# Designing a minibinder against an AraC/XylS-type domain

An arginine on one of the target's helices stands out at this site, offering a binder both a positive tip for polar partners and a long stem for nonpolar ones. The target is an HTH araC/xylS-type domain-containing protein from an Acidobacteriota bacterium, and the binder is a 92-residue helical miniprotein.

Target: MSYDPRLLFAQICVHLDQTPARSLVDLSREFQVAARTIQGVVAEMTGGGKFTSFRDDILIARLTRLFLAQPNSPIKEISFELGYKSSRTFARAVRRAFGASPAELRKQIATDIAGQHAHRPRSAAAKTH

Starting binder: MSKKEKKKLRKRAEEIKEEVDVIDEKIEALIKKQEIYVVAVNQVISENGLEDDEEAKELRKMAGTALDIIFTIGLLVKIIKKTIKDQLKMLG

Every structure and binding verdict here is a prediction from a modeled interface, not a measurement.

That arginine is the target's R65, met by L67, D68 and F71 on the binder's helix 2. This helix continues past the target's D17 and A10 to R6, while the binder's helix 1 lies against the target's L68, A69, P71 and I113. Each round makes a substitution in the binder and compares it with the parent, the best design so far.

## Round 1: L75M

Q: What does L75M, in the middle of helix 2, do?

A: It outperforms the parent in silico. Leucine only grazes the target's C13 and D17, whereas methionine settles against both, probably because its unbranched, flexible chain reaches farther. L75M is carried forward.

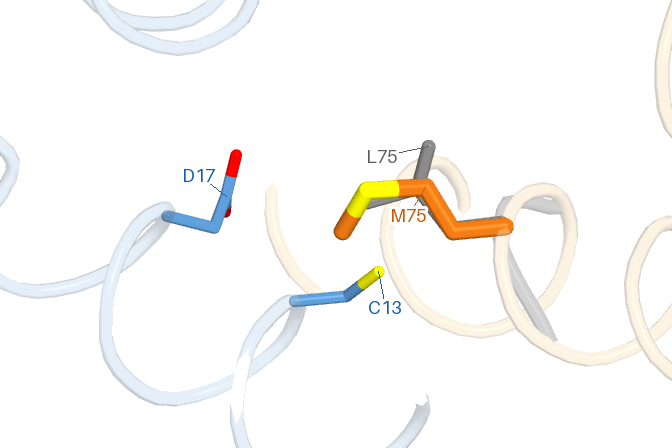
L75M beside the target's C13 and D17, with the old side chain gray, the new one orange and target residues blue. These views use one predicted model apiece and draw its polar contacts as dashes; the description keeps to bonds found in a majority of the models.

## Round 2: E35Q

Q: How does E35Q on helix 1 compare?

A: It ranks about level with the parent, which stays. Glutamine rests on the target's L68 just as glutamate does, suggesting that this contact depends on the side chain's length more than its charge.

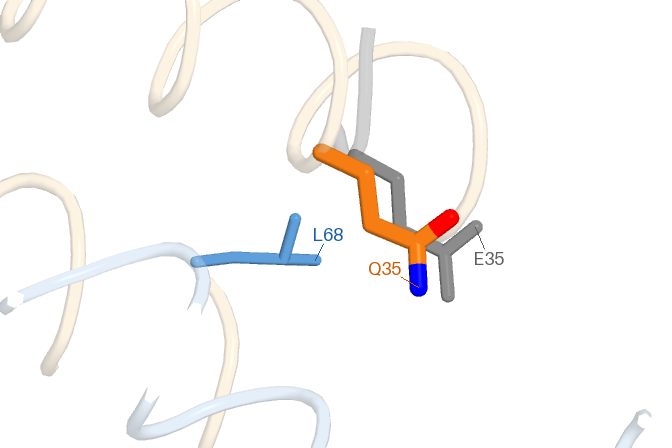
E35Q with the target's L68.

## Round 3: F71L

Q: What happens with F71L on helix 2?

A: The variant is far less likely to bind, by the model, and is set aside. Phenylalanine lies against the target's A61 and R65, but with leucine no reliable pose emerges. A nonpolar side chain alone seems insufficient where a broad ring can cover the alanine and the arginine's stem.

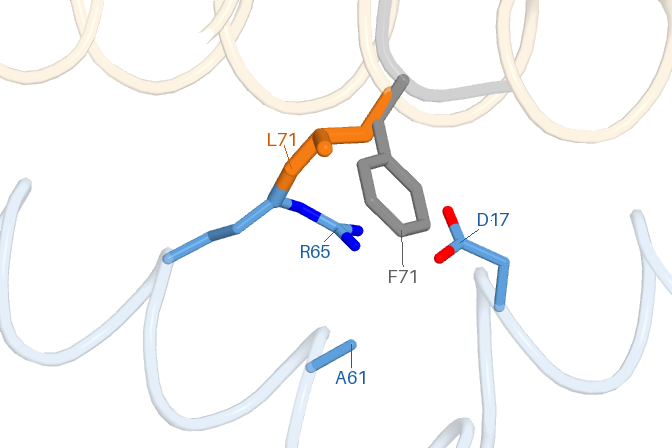
F71L with the target's D17, A61 and R65.

## Round 4: F71S

Q: How does F71S, a small polar option, fare?

A: It ranks far lower than the parent. Serine still touches the target's R65 but loses A61, presumably leaving bare the surface that the ring covers.

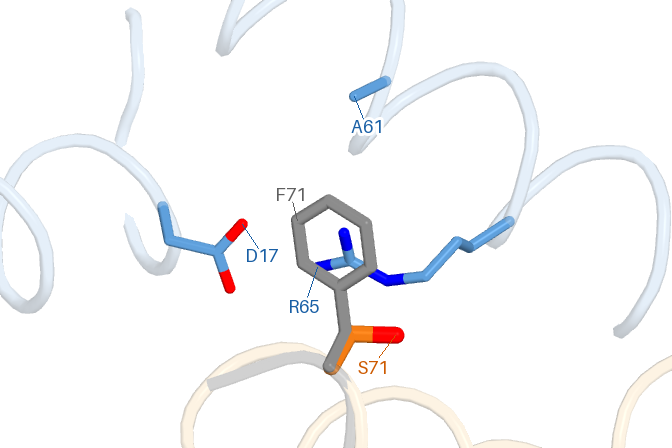
F71S with the target's D17, A61 and R65.

## Round 5: F71A

Q: And F71A, which leaves just a methyl group?

A: This is predicted to diminish binding greatly. Alanine likewise keeps the target's R65 and loses A61, and a hydrogen bond gained between the binder's T72 and the target's D17 does not compensate. All three replacements point to a need for the ring's size and shape, so F71 stays.

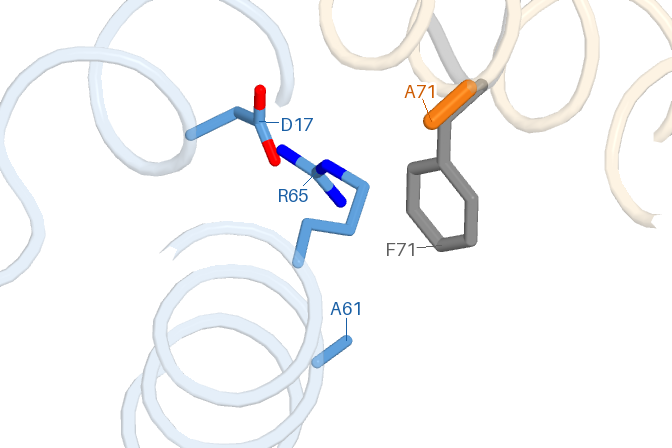
F71A with the target's D17, A61 and R65.

## Round 6: M75R

Q: What comes of M75R on helix 2?

A: It underperforms the parent in silico. Arginine keeps methionine's contacts with the target's C13 and D17, reaches I58 and forms a salt bridge with D17, while the binder's T72 gains a hydrogen bond to D17. The added contacts do not explain the drop, though partly burying a charge may be costly.

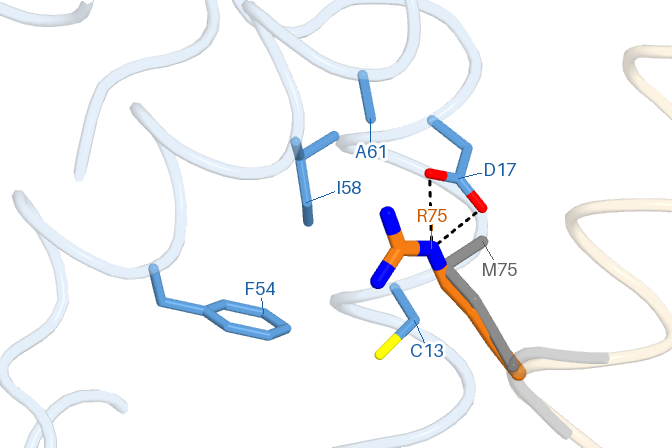
M75R with the target's C13, D17, F54, I58 and A61.

## Round 7: M75N

Q: Where does M75N rank?

A: Far lower than the parent. Methionine's fit against the target's C13 and D17 gives way to a complex the model cannot place with confidence. Asparagine is short and polar, so it may lack both the reach and the oily surface this spot suits.

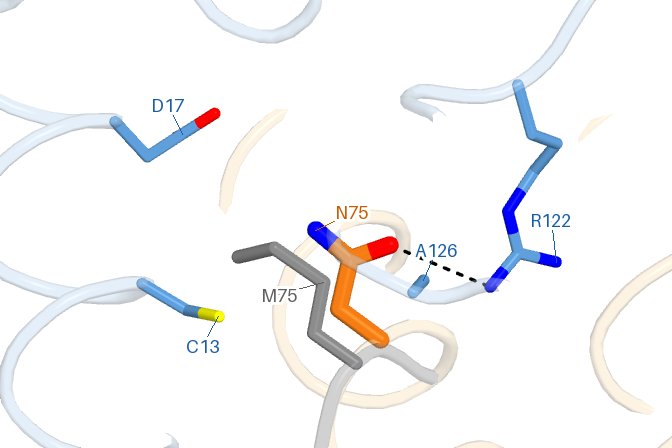
M75N with the target's C13, D17, R122 and A126.

## Round 8: M75Y

Q: What is the effect of M75Y?

A: By the model, it makes the binder less likely to bind. Tyrosine meets the target's C13 and D17 as methionine does, so the contacts give no clear reason. A rigid ring may fit less well than a pliable, nonpolar chain, and M75 stays.

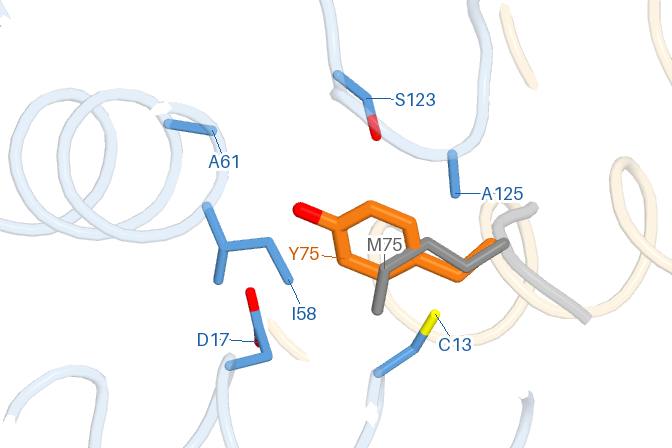
M75Y with the target's C13, D17, I58, A61, S123 and A125.

## Round 9: T72K

Q: How does T72K on helix 2 turn out?

A: It is predicted to boost binding. In the parent, threonine only brushes the target's V14 and D17. Lysine lies along both, forms a salt bridge with D17 and hydrogen-bonds to Q18. These gains apparently outweigh bringing a positive charge near the target's R62 and R65. T72K joins L75M in the parent.

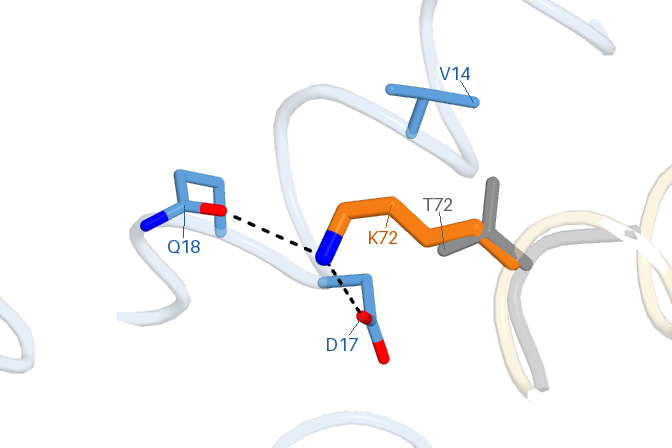
T72K with the target's V14, D17 and Q18.

## Round 10: I79L

Q: What does I79L, a swap of isomers on helix 2, do?

A: It ranks far lower, and I79 stays. Both side chains sit against the target's F9 and A10, so the contacts leave the loss unexplained. Isoleucine branches closer to the backbone, and that shape may suit this nonpolar patch.

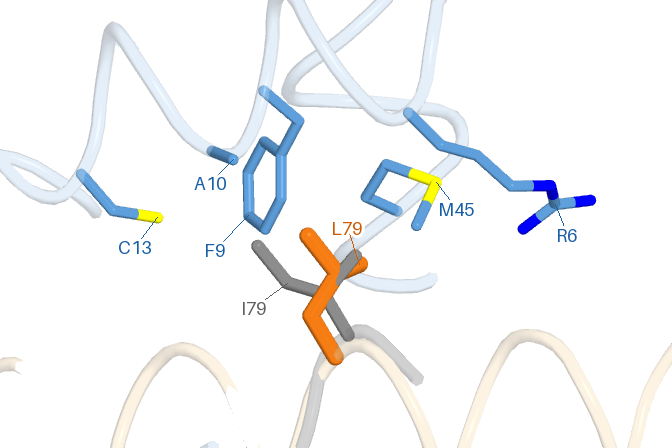
I79L with the target's R6, F9, A10, C13 and M45.

## Round 11: I36E

Q: How does I36E on helix 1 fare?

A: It performs about the same in silico and is not kept. Neither isoleucine nor glutamate makes steady contact with the target, which fits the lack of change.

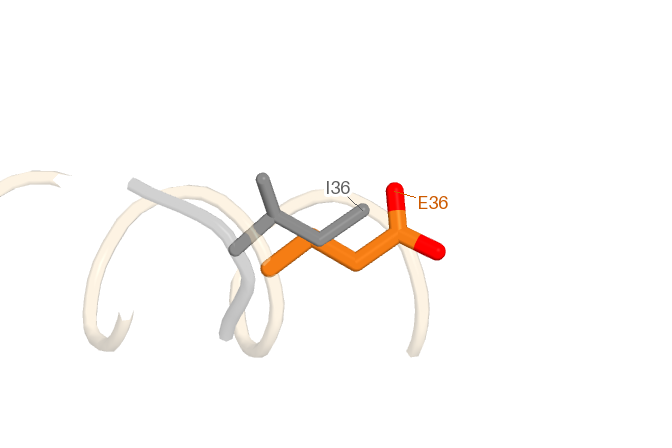
I36E, with no target residue near enough to be drawn.

## Round 12: D68N

Q: What follows from D68N on helix 2?

A: The variant ranks higher than the parent. Aspartate forms salt bridges with the target's R62 and R65, while asparagine just hydrogen-bonds to R65. The contacts alone do not account for the gain, but a neutral amide may be cheaper to strip of water than a carboxylate. The parent now carries L75M/T72K/D68N.

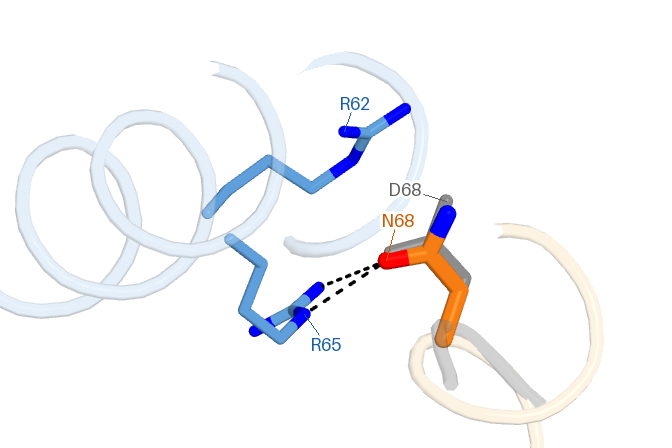
D68N with the target's R62 and R65.

## Round 13: I36E

Q: What does I36E do in the parent that contains N68?

A: Here it underperforms in silico and is dropped. Isoleucine has no lasting target contact, and glutamate merely skims the target's R120, which hardly explains the decline. A substitution's predicted effect can evidently differ between parents.

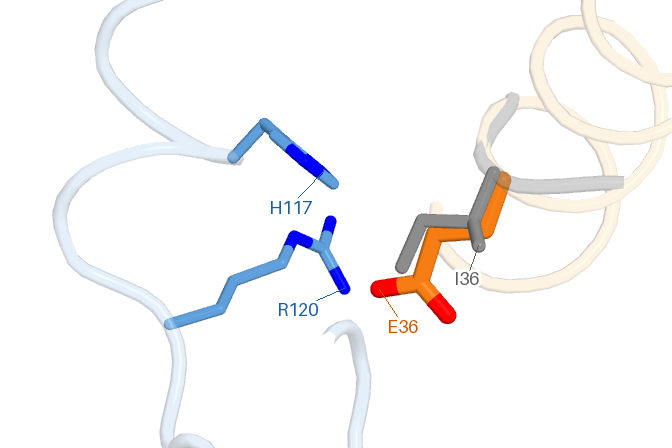
I36E with the target's H117 and R120.

## Round 14: G64A

Q: How does G64A on helix 2 compare?

A: Predicted binding is essentially unchanged, so the parent stands. Glycine and alanine each make only glancing contact with the target's A69. Alanine generally favors helices, but its methyl group brings no evident benefit here.

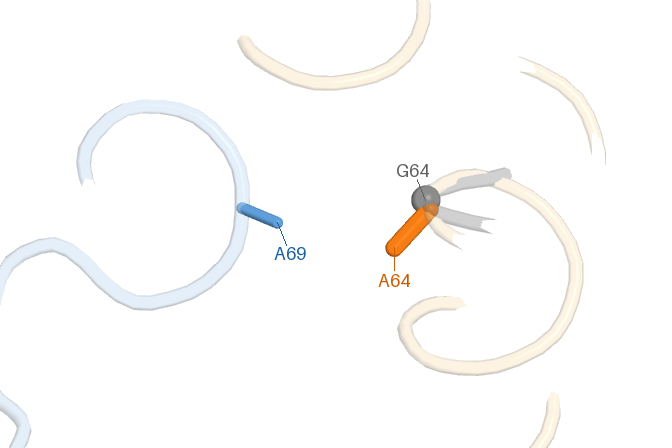
G64A with the target's A69.

## Round 15: I79Q

Q: What is the result of I79Q on helix 2?

A: It is much less likely to bind, by the model. Glutamine still touches the target's F9 and A10, but its neighbors shift. The binder's F71 loses the target's A61, L76 moves from the target's A10 to V14, and K72 comes to rest against the target's Q18. Together with I79L, this suggests that isoleucine's particular shape helps seat the helix, and it stays.

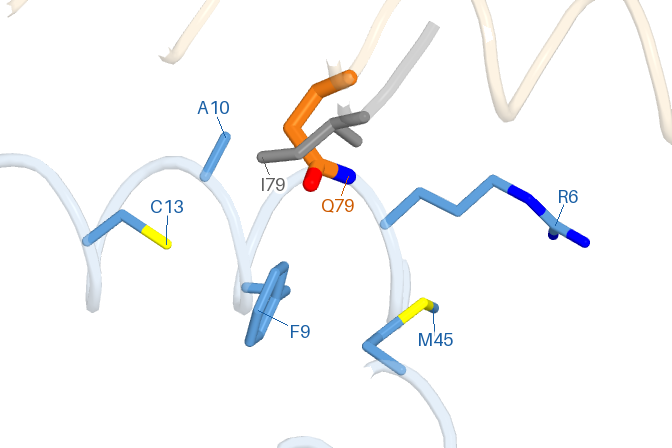
I79Q with the target's R6, F9, A10, C13 and M45.

## Round 16: E35A

Q: Where does E35A on helix 1 land?

A: It ranks far lower and is discarded. Glutamate leans on the target's L68, whereas the alanine variant finds no dependable pose. Since glutamine was tolerated in an earlier parent, the likely requirement is a chain long enough to reach that leucine.

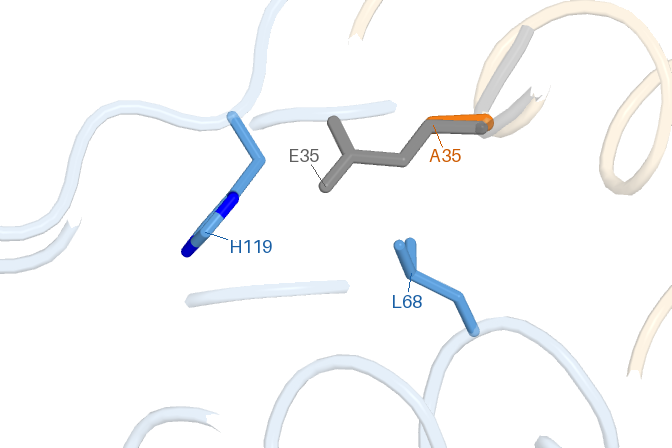
E35A laid onto the parent's pose, with the target's L68 and H119.

## Round 17: E28Y

Q: What does E28Y on helix 1 do?

A: It is predicted to diminish binding sharply and is not kept. Neither side chain touches the target consistently, yet the binder's K72 loses its contact with the target's V14 and its salt bridge to D17, and moves away from R65. The effect seems indirect, and the contacts do not reveal its cause.

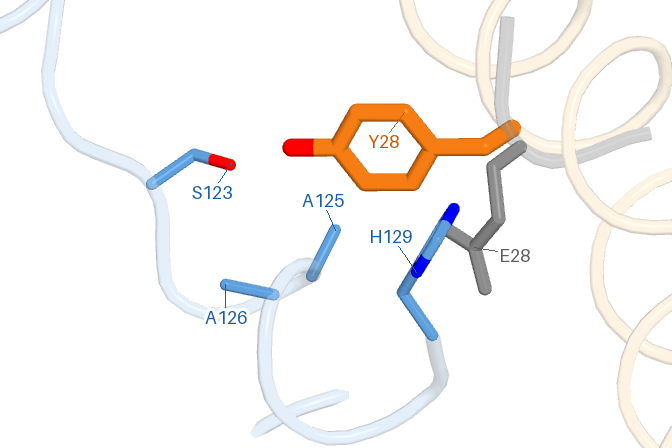
E28Y with the target's S123, A125, A126 and H129.

## The final design: L75M/T72K/D68N

The best design overall is the parent from round 12. It ranks far higher than the start, and its interface is predicted with confidence.

Final binder: MSKKEKKKLRKRAEEIKEEVDVIDEKIEALIKKQEIYVVAVNQVISENGLEDDEEAKELRKMAGTALNIIFKIGMLVKIIKKTIKDQLKMLG

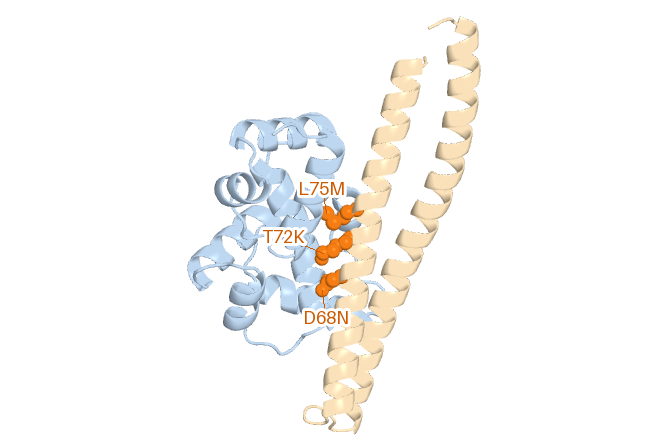
The whole final complex, with the target pale blue, the binder pale orange and the side chains that differ from the start as orange spheres.

## What this target wants

On the binder's helix 2, the predictions favor phenylalanine at 71 against the target's A61 and R65, and isoleucine at 79 against F9 and A10. Between them they favor flexible, nonpolar methionine at 75, which in the final model meets the target's C13, D17 and I58. Position 72 suits lysine, long enough to span the target's V14, D17 and Q18, and position 68 suits a neutral amide facing R65. On helix 1, position 35 appears to need a long side chain, glutamate or glutamine, for the target's L68.

Other contacts persist but are untested. The binder's V38, V39 and N42 cover the target's L68, A69, P71 and I113. Its L67, L76 and K82 meet the target's R65, A10 and M45 respectively, and its T83 and D86 engage the target's R6.

The predictions disfavor shrinking the binder's F71 or E35, replacing I79 even with leucine, and placing arginine, asparagine or tyrosine at 75. They also caution against assuming that extra salt bridges help, or that positions off the interface, such as the binder's 28 and 36, are free to change.